# Mutating a minibinder against a Strongyloidea deaminase domain protein

The target is a CMP/dCMP-type deaminase domain-containing protein from Strongyloidea.

Target sequence, possibly one domain of the protein: MNAADHEHMKLAVKEACDGVNLGDGGPFGAAIVRDGNVIATGHNMVLVTNDPTMHAEVVAIRNACKKIGTYMHGLKRIRL

Starting binder sequence: MRRLEIFDEDGNEILSMEYEDGVYKVIISLSLDEGPYVYVNLKLDPNVSPEEIFDELTSVPKFTEEEKKQIKDFLEQ

Predicted complex (target, then binder):
Amino acid sequence: MNAADHEHMKLAVKEACDGVNLGDGGPFGAAIVRDGNVIATGHNMVLVTNDPTMHAEVVAIRNACKKIGTYMHGLKRIRL
Amino acid sequence: MRRLEIFDEDGNEILSMEYEDGVYKVIISLSLDEGPYVYVNLKLDPNVSPEEIFDELTSVPKFTEEEKKQIKDFLEQ
Repeated sequence: MNAADHEHMKLAVKEACDGVNLGDGGPFGAAIVRDGNVIATGHNMVLVTNDPTMHAEVVAIRNACKKIGTYMHGLKRIRL
Repeated sequence: MRRLEIFDEDGNEILSMEYEDGVYKVIISLSLDEGPYVYVNLKLDPNVSPEEIFDELTSVPKFTEEEKKQIKDFLEQ
């Protein structure tokens, strides 16, 4: 991981910590990065939502889609 | 520190995972050119099993069976 990756990772760590401290879900956090910029973050919300699909990356992707106003094109490794 | 790197058949890095001091830090490539990356961070919890971590990491990204084995083997170290 390079220096930029470590900076983005700090935001994912903070999300994970916030989620656990709030009781929202398990100790998982995520950050969505595009062109070196953090677009959105999220943490596991399975417990607070009673939704077993609300994993950290799902929450973060949903937040990114809301911010950019569309389904994210080019998500090659995510096959829904 | 332990590290796992997974590449696709074209040599593009699709996963980079580091473990240090009970924390997993994961970078997953969601697009080859301009797409967002997903960073997943896991705190050490004696009650969080490798299976739970695996389920979290693979909930959205699709991996081949070979890639899943590499991830699982890394988590079980």

All structures and binding changes here reflect a model's prediction of each variant's interface, not measurements.

## Mutant 1: G35K and V60A

G35K with V60A is predicted to strengthen binding. Binder Val60 rests against target Glu57, Val58, Ile61 and Ile78; the smaller Ala60 gives up that packing and forms a backbone hydrogen bond with target Arg79. Binder position 35 only grazes the target before and after. Neither mutation can take sole credit, and both are carried forward.

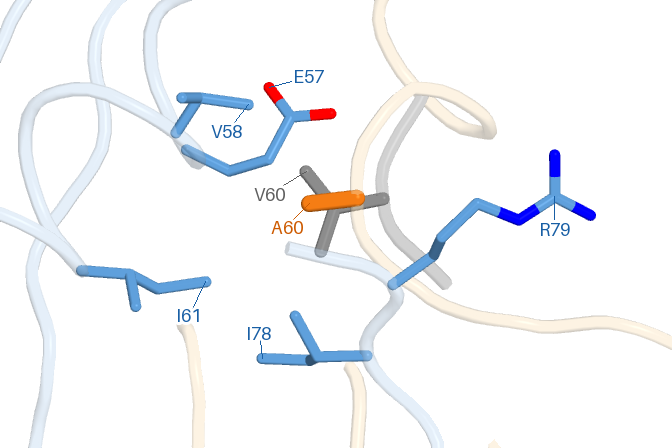
V60A near target Glu57, Val58, Ile61, Ile78 and Arg79, with the old side chain gray, the new one orange and target residues blue. Only one of the repeated predictions is pictured each time, with dashes for its possible hydrogen bonds; only those that persist from model to model count as bonds in the text.

## Mutant 2: A60V and P61V

A60V and P61V make a much poorer predicted binder than the best design so far. Binder Ala60 bonds to the backbone of target Arg79, and binder Pro61 lightly touches target Glu57, Arg77 and Ile78. The mutant cannot be placed reliably. Since the starting design accommodates Val60, losing proline's restraint on the loop is the likelier cause.

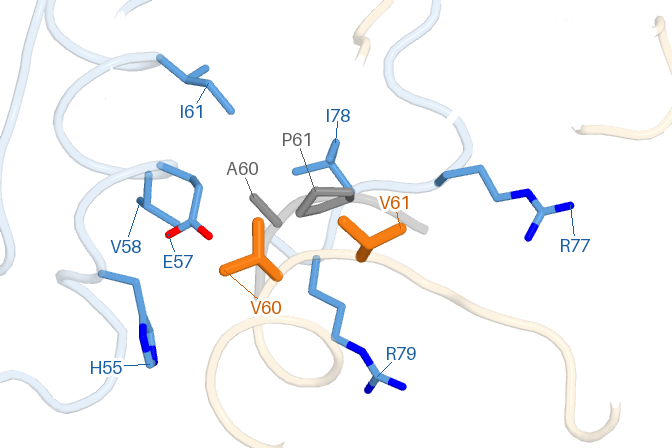
A60V and P61V beside target Glu57, Ile61, Arg77, Ile78 and Arg79.

## Mutant 3: E56R and F63A

Together, E56R and F63A are expected to hurt badly. Binder Glu56 lies against target Phe28 and His55 and hydrogen-bonds to Asn44, His55 and the Ala56 backbone. A long, positive arginine may not fit there. Binder Phe63 has no consistent target contact but could support the fold. The mutant's placement is too uncertain to separate these explanations.

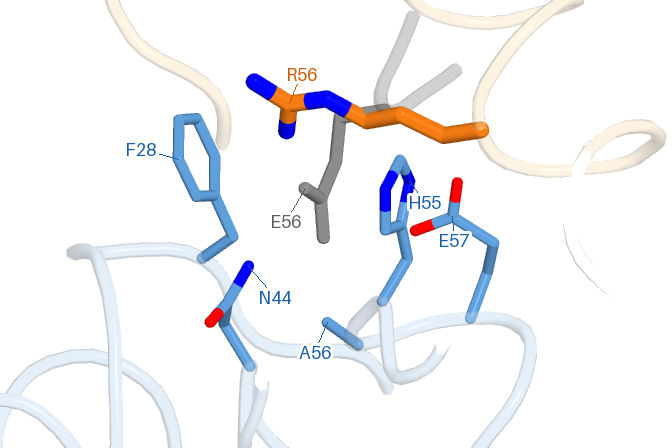
E56R among target Phe28, Asn44, His55, Ala56 and Glu57.

## Mutant 4: Y39Q and E67Y

With Y39Q and E67Y, the design is far less likely to bind, by the model. Binder Tyr39, on the fourth strand, brushes target Met9, Ala12 and Gly29 through Ala31. Binder Glu67, on the second helix, makes a salt bridge with target Arg77 that neutral tyrosine cannot reproduce. No dependable complex emerges, and either loss could matter.

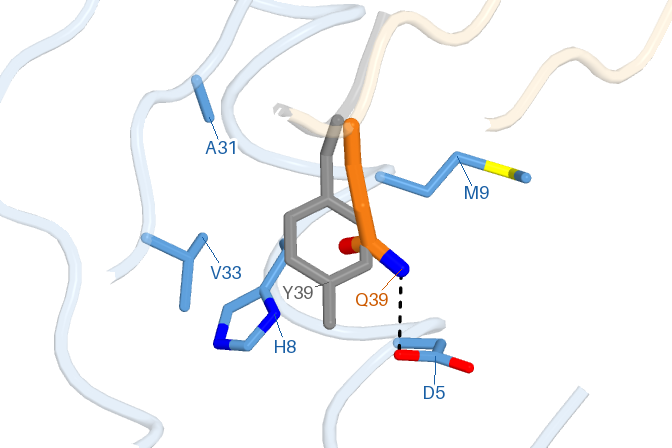
Y39Q with target Asp5, His8, Met9, Ala31 and Val33.

## Mutant 5: F63Y and T64Y

F63Y plus T64Y is predicted to diminish binding. Neither original loop residue touches the target steadily. Afterward, binder Tyr63 grazes target Arg77, and binder Tyr64 leans on target Arg79. These added contacts do not explain the decline, a reminder that touching more of the target need not improve a design.

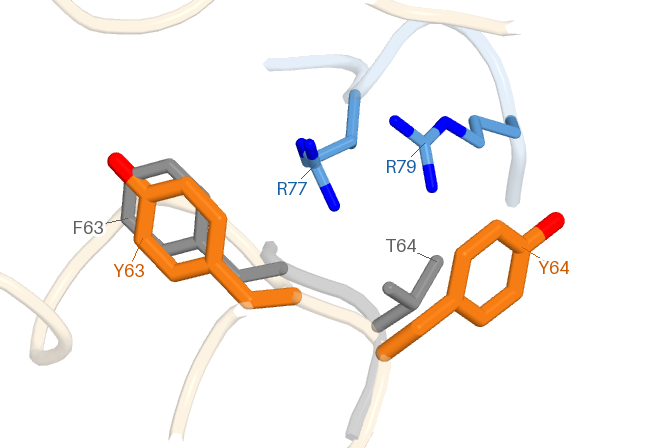
F63Y and T64Y near target Arg77 and Arg79.

## Mutant 6: Y39G and A60D

Y39G and A60D are predicted to weaken binding sharply. Binder Gly39 only skims target Ala31 and Ile32, and binder Asp60 loses the backbone bond to target Arg79. The binder shifts, its Lys62 now pairing with target Glu57 while its Ser59 loses a hydrogen bond there. Glycine may loosen the strand, and aspartate may be unwelcome near the acidic Glu57.

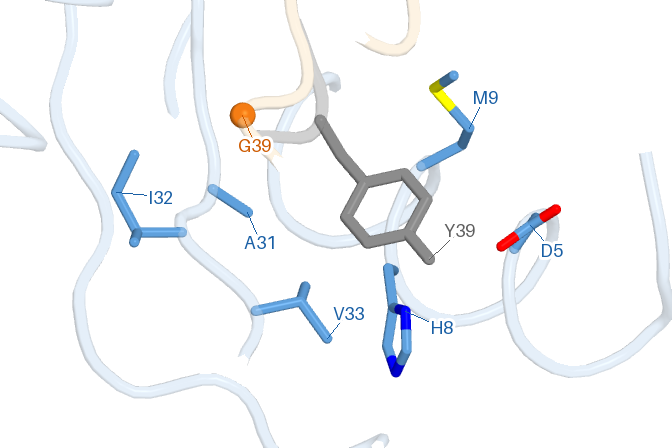
Y39G with target Asp5, His8, Met9, Ala31, Ile32 and Val33.

## Mutant 7: L57R and S59H

Combining L57R with S59H gives a far poorer predicted binder. The small binder Ser59 hydrogen-bonds to target His55 and Glu57, while binder Leu57, on the first helix, just reaches that glutamate. The mutant has no trustworthy bound arrangement. Histidine may crowd the site, or arginine may disturb the helix's packing within the binder.

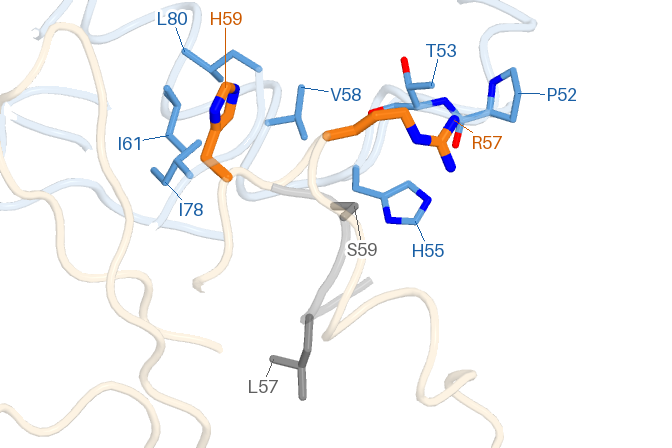
L57R and S59H, laid onto the earlier design's pose, near target Pro52, Thr53, His55, Val58 and Ile61.

## Mutant 8: D55E and E67L

D55E and E67L are expected to hurt greatly. Binder Asp55 hydrogen-bonds to target His55 through its backbone, which glutamate could in principle also do. Leucine, however, cannot keep the salt bridge from binder Glu67 to target Arg77. As in mutant 4, the binder cannot be placed with confidence, suggesting that this charge pair matters, although neither mutant isolates it.

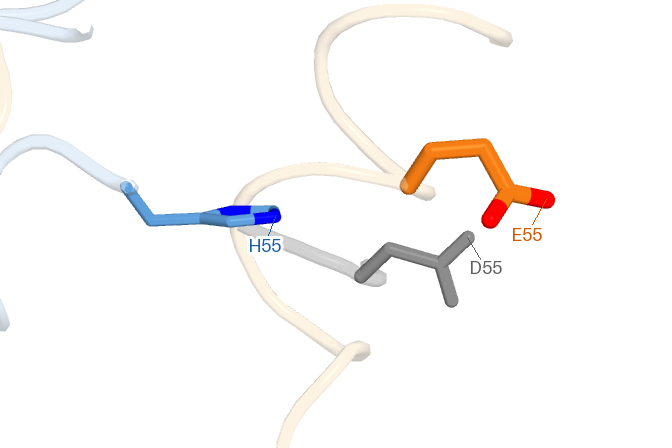
D55E beside target His55.

## Mutant 9: P36L and A60T

P36L with A60T is predicted to boost binding substantially. Binder Pro36 only brushes target Val33 and Arg34, whereas Leu36 packs against target Glu57. Binder Thr60 trades the backbone bond with target Arg79 for contact with target Glu57 and Ile61.

The pose also shifts, and binder Asp33 gains a backbone bond with target Asp35. Relative to the starting design, the fourth strand sits two residues along: binder Lys35 replaces Tyr37 opposite target Val33, and binder Tyr37 replaces Tyr39 opposite target Ala31. Proline lacks a backbone NH and distorts strands, so its removal may favor this pairing, though threonine may contribute too. Both mutations are kept in the new best design so far.

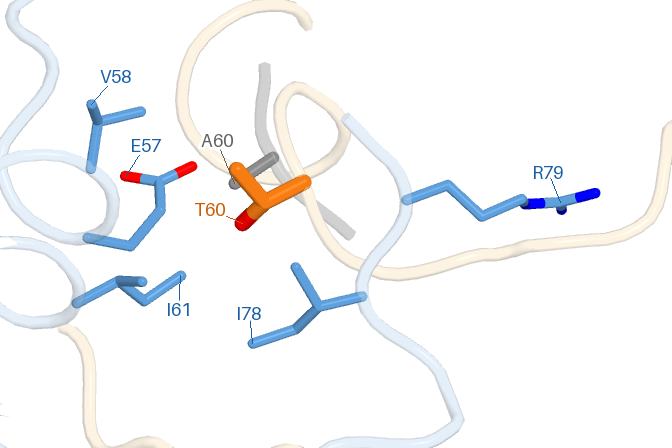
A60T with target Glu57, Val58, Ile61, Ile78 and Arg79.

## Mutant 10: K25N and S31D

K25N and S31D leave predicted binding about the same. On the binder's third strand, Lys25 touches target Met1 and Met9, while the shorter Asn25 retains only Met9. Binder Asp31 gains a contact with target Lys76 that serine lacks. The changes may offset each other or simply matter little, and neither is kept.

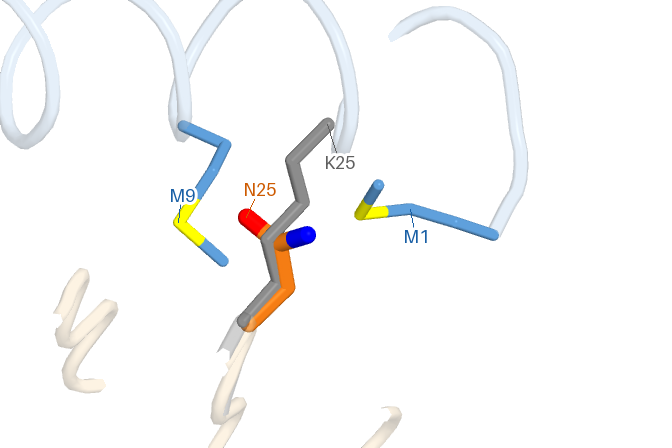
K25N near target Met1 and Met9.

## Mutant 11: V23Q and V38A

V23Q and V38A are expected neither to help nor to hurt. Binder position 23 has no lasting target contact with either side chain, and position 38 skims target Met9, Gly29 and Ala30 as valine or alanine. Neither valine appears to contribute much to this interface.

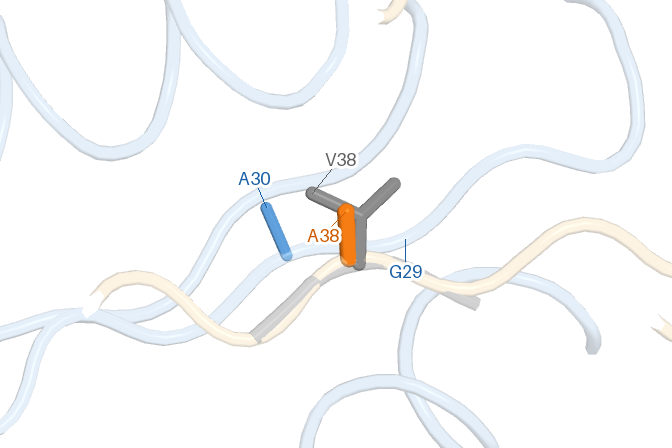
V38A beside target Gly29 and Ala30.

## Mutant 12: K25N and L42V

With K25N and L42V, the design is about as likely to bind, by the model. This time binder Asn25 preserves both of lysine's contacts, with target Met1 and Met9. Binder loop position 42 has no steady partner either way, and binder Val48 loses contact with target Phe28 at no evident cost.

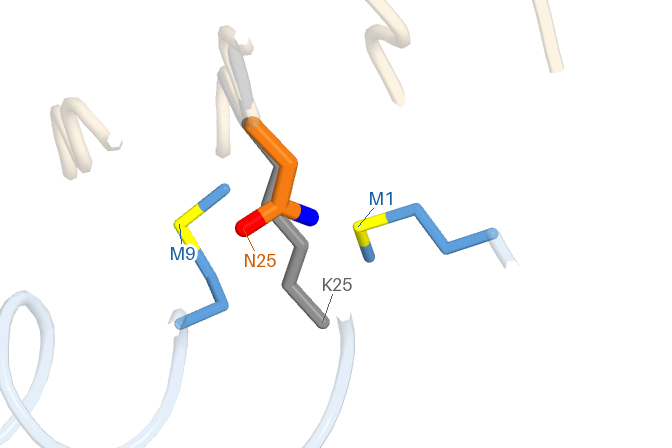
K25N alongside target Met1 and Met9.

## Mutant 13: D8N and L42V

Predicted binding holds steady with D8N and L42V. Neither binder loop position engages the target consistently, before or after. Elsewhere, binder Ile14 gains contact with target Leu80, while binder Leu44 loses target Cys17. This second neutral result with L42V suggests that position 42 tolerates a smaller side chain.

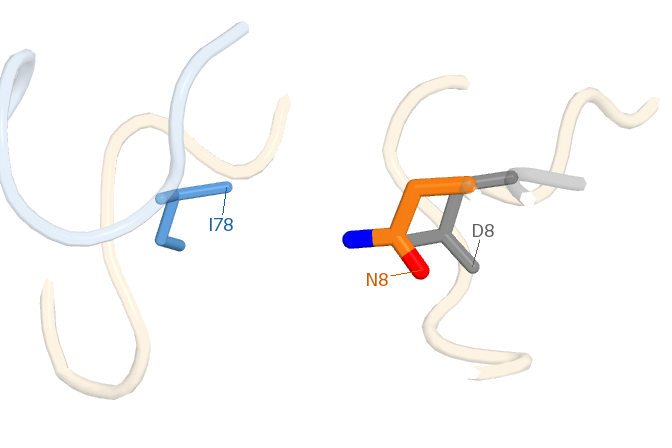
D8N shown with target Ile78.

## Mutant 14: E56W and P61E

E56W and P61E are predicted to weaken binding. Binder Trp56 touches target His55 and hydrogen-bonds to Glu57, but lacks glutamate's contact with target Phe28 and its bonds to Asn44 and Ala56. Binder Ser59 also loses both hydrogen bonds. Binder Glu61 gains a salt bridge to target Arg77, apparently too little to compensate for the disrupted polar network.

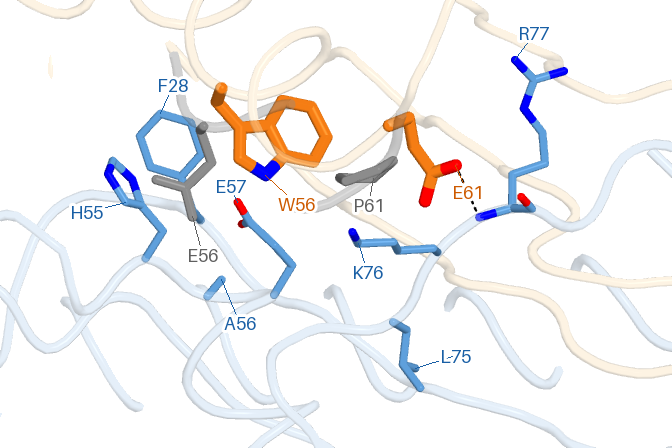
E56W and P61E among target Phe28, His55, Ala56, Glu57 and Arg77.

## Mutant 15: K35D and E56Y

K35D with E56Y yields a poorer predicted binder. Binder Asp35 keeps the backbone bond to target Val33, but reversing the charge removes the salt bridge to target Asp5. Binder Tyr56 retains contacts with target Phe28, His55 and Asn44 yet loses the bond to the Ala56 backbone. Either loss could account for the decline.

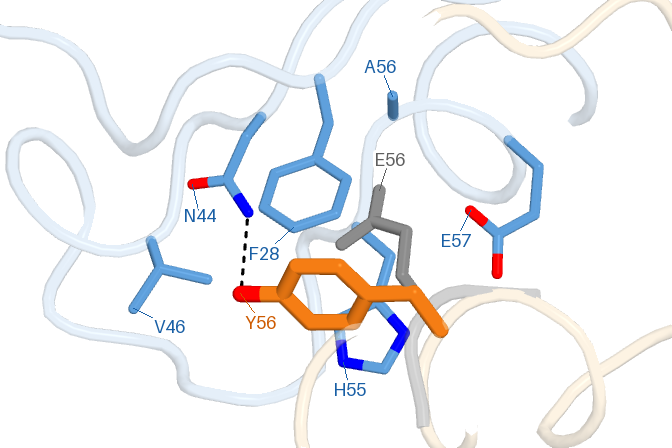
E56Y with target Phe28, Asn44, His55, Ala56 and Glu57.

## Mutant 16: E56N and S59D

E56N and S59D have little effect on predicted binding. Binder Asn56 still rests on target Phe28 and His55 but bonds to neither Asn44 nor Ala56. Binder Asp59 keeps the bond to target His55 while placing a negative charge near target Glu57. Glu56's hydrogen bonds thus seem dispensable here, so bulk or the accompanying mutations may better explain mutants 14 and 15.

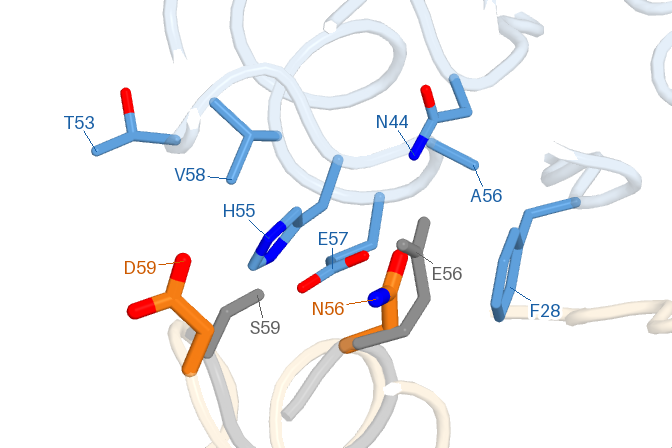
E56N and S59D near target Phe28, Asn44, His55, Ala56 and Glu57.

## Mutant 17: I14Q and D33S

I14Q and D33S produce a comparable predicted binder. Binder position 14 remains without a stable target contact. Binder Ser33 keeps the backbone bond with target Asp35 and removes a pairing of like charges. Any relief may be offset elsewhere, since binder Lys35 loses its salt bridge to target Asp5 and binder Ser59 its bond to target Glu57.

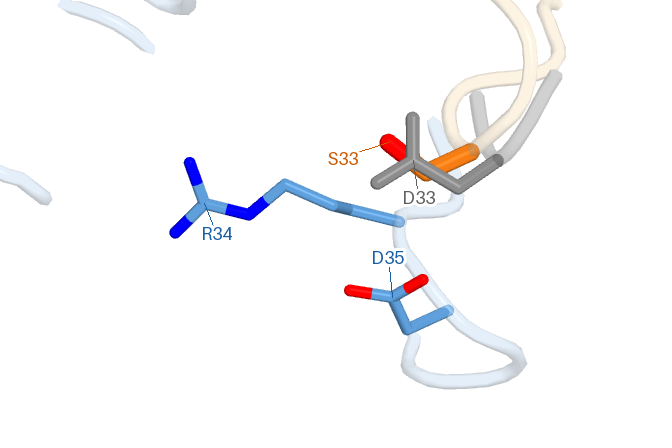
D33S beside target Arg34 and Asp35.

## Mutant 18: E34Y and L36W

E34Y plus L36W is expected to make no real difference. Binder Tyr34 gives up glutamate's salt bridge with target Arg34 but adds packing against target Ile32 and Met72. Binder Trp36 keeps contact with target Glu57 and also reaches Ile32, Ile61 and Ile78. There seems to be room for aromatic rings here, but with no net gain they are not carried forward.

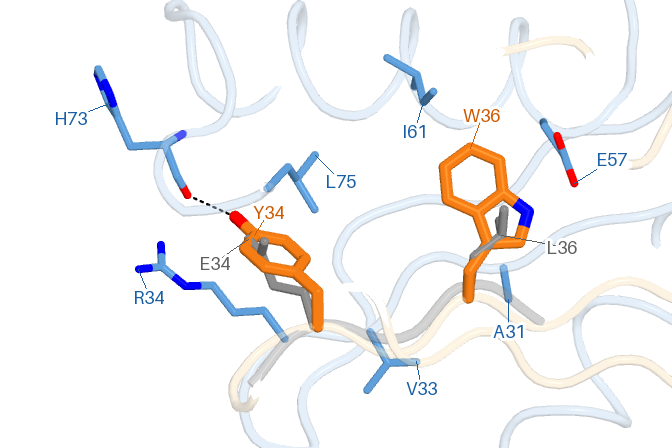
E34Y and L36W with target Val33, Arg34, Glu57, Ile61 and Leu75.

## Mutant 19: Y37W and E56Y

Y37W and E56Y are predicted to diminish binding. Binder Trp37 keeps tyrosine's packing and strand pairing, but exchanges hydrogen bonds with target Asp5 and His8 for one to the Asp5 backbone. Binder Lys35 loses its salt bridge, and binder Tyr56 again lacks the bond to target Ala56. E56Y is shared with mutant 15, making it a suspect without clearing Y37W.

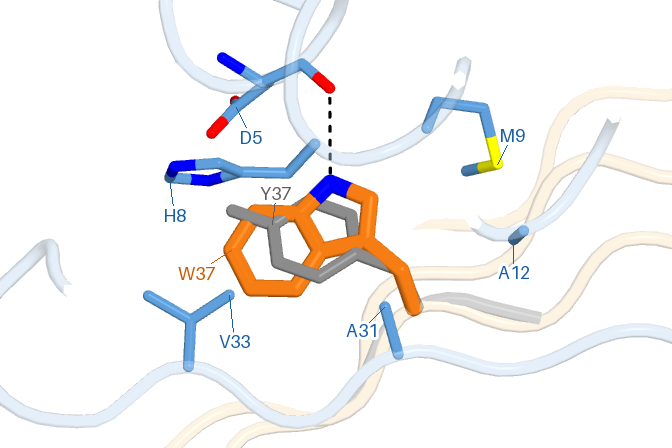
Y37W among target Asp5, His8, Met9, Ala12, Ala31 and Val33.

## The final design

The best design overall is mutant 9, a far better predicted binder than the start, with a confidently modelled interface. It differs from the start by G35K, P36L and V60T.

Final sequence: MRRLEIFDEDGNEILSMEYEDGVYKVIISLSLDEKLYVYVNLKLDPNVSPEEIFDELTSTPKFTEEEKKQIKDFLEQ

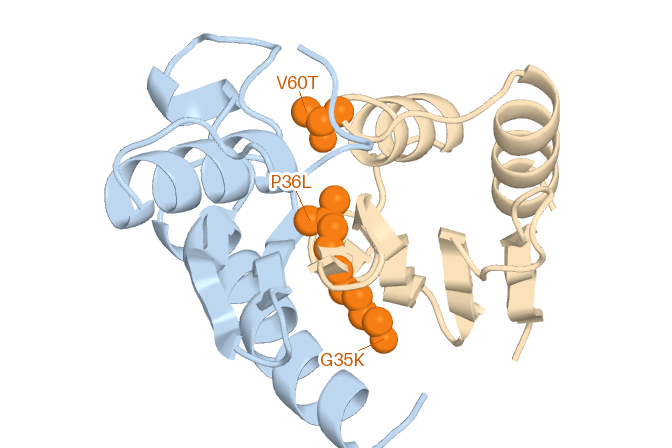
The final complex, with the target pale blue, the binder pale orange and the side chains that differ from the start as orange spheres.

## What this target wants from a binder

The predictions favor a binder strand whose positions 35, 37, 39 and 41 pair with the backbones of target Val33, Ala31, Gly29 and Pro27. In the favored design, binder Lys35 offers a positive charge to target Asp5, binder Tyr37 combines ring packing with hydrogen bonds to target Asp5 and His8, and binder Tyr39 covers target Ala12, Val13 and Ala16. Binder Leu36 and Thr60, both against target Glu57, are favored as a pair.

Around target Phe28 and His55, the predictions prefer modestly sized polar side chains: binder Glu56 with Ser59, or equally Asn56 with Asp59. They also lean toward keeping binder Pro61, Phe63 and Glu67, though that evidence comes mostly from before the pose shift.

The changes to avoid are arginine or large aromatics at binder position 56, glycine or glutamine at 39, histidine at 59 and aspartate at 60. Each appears only alongside a second mutation, so these warnings remain inferences from the predictions.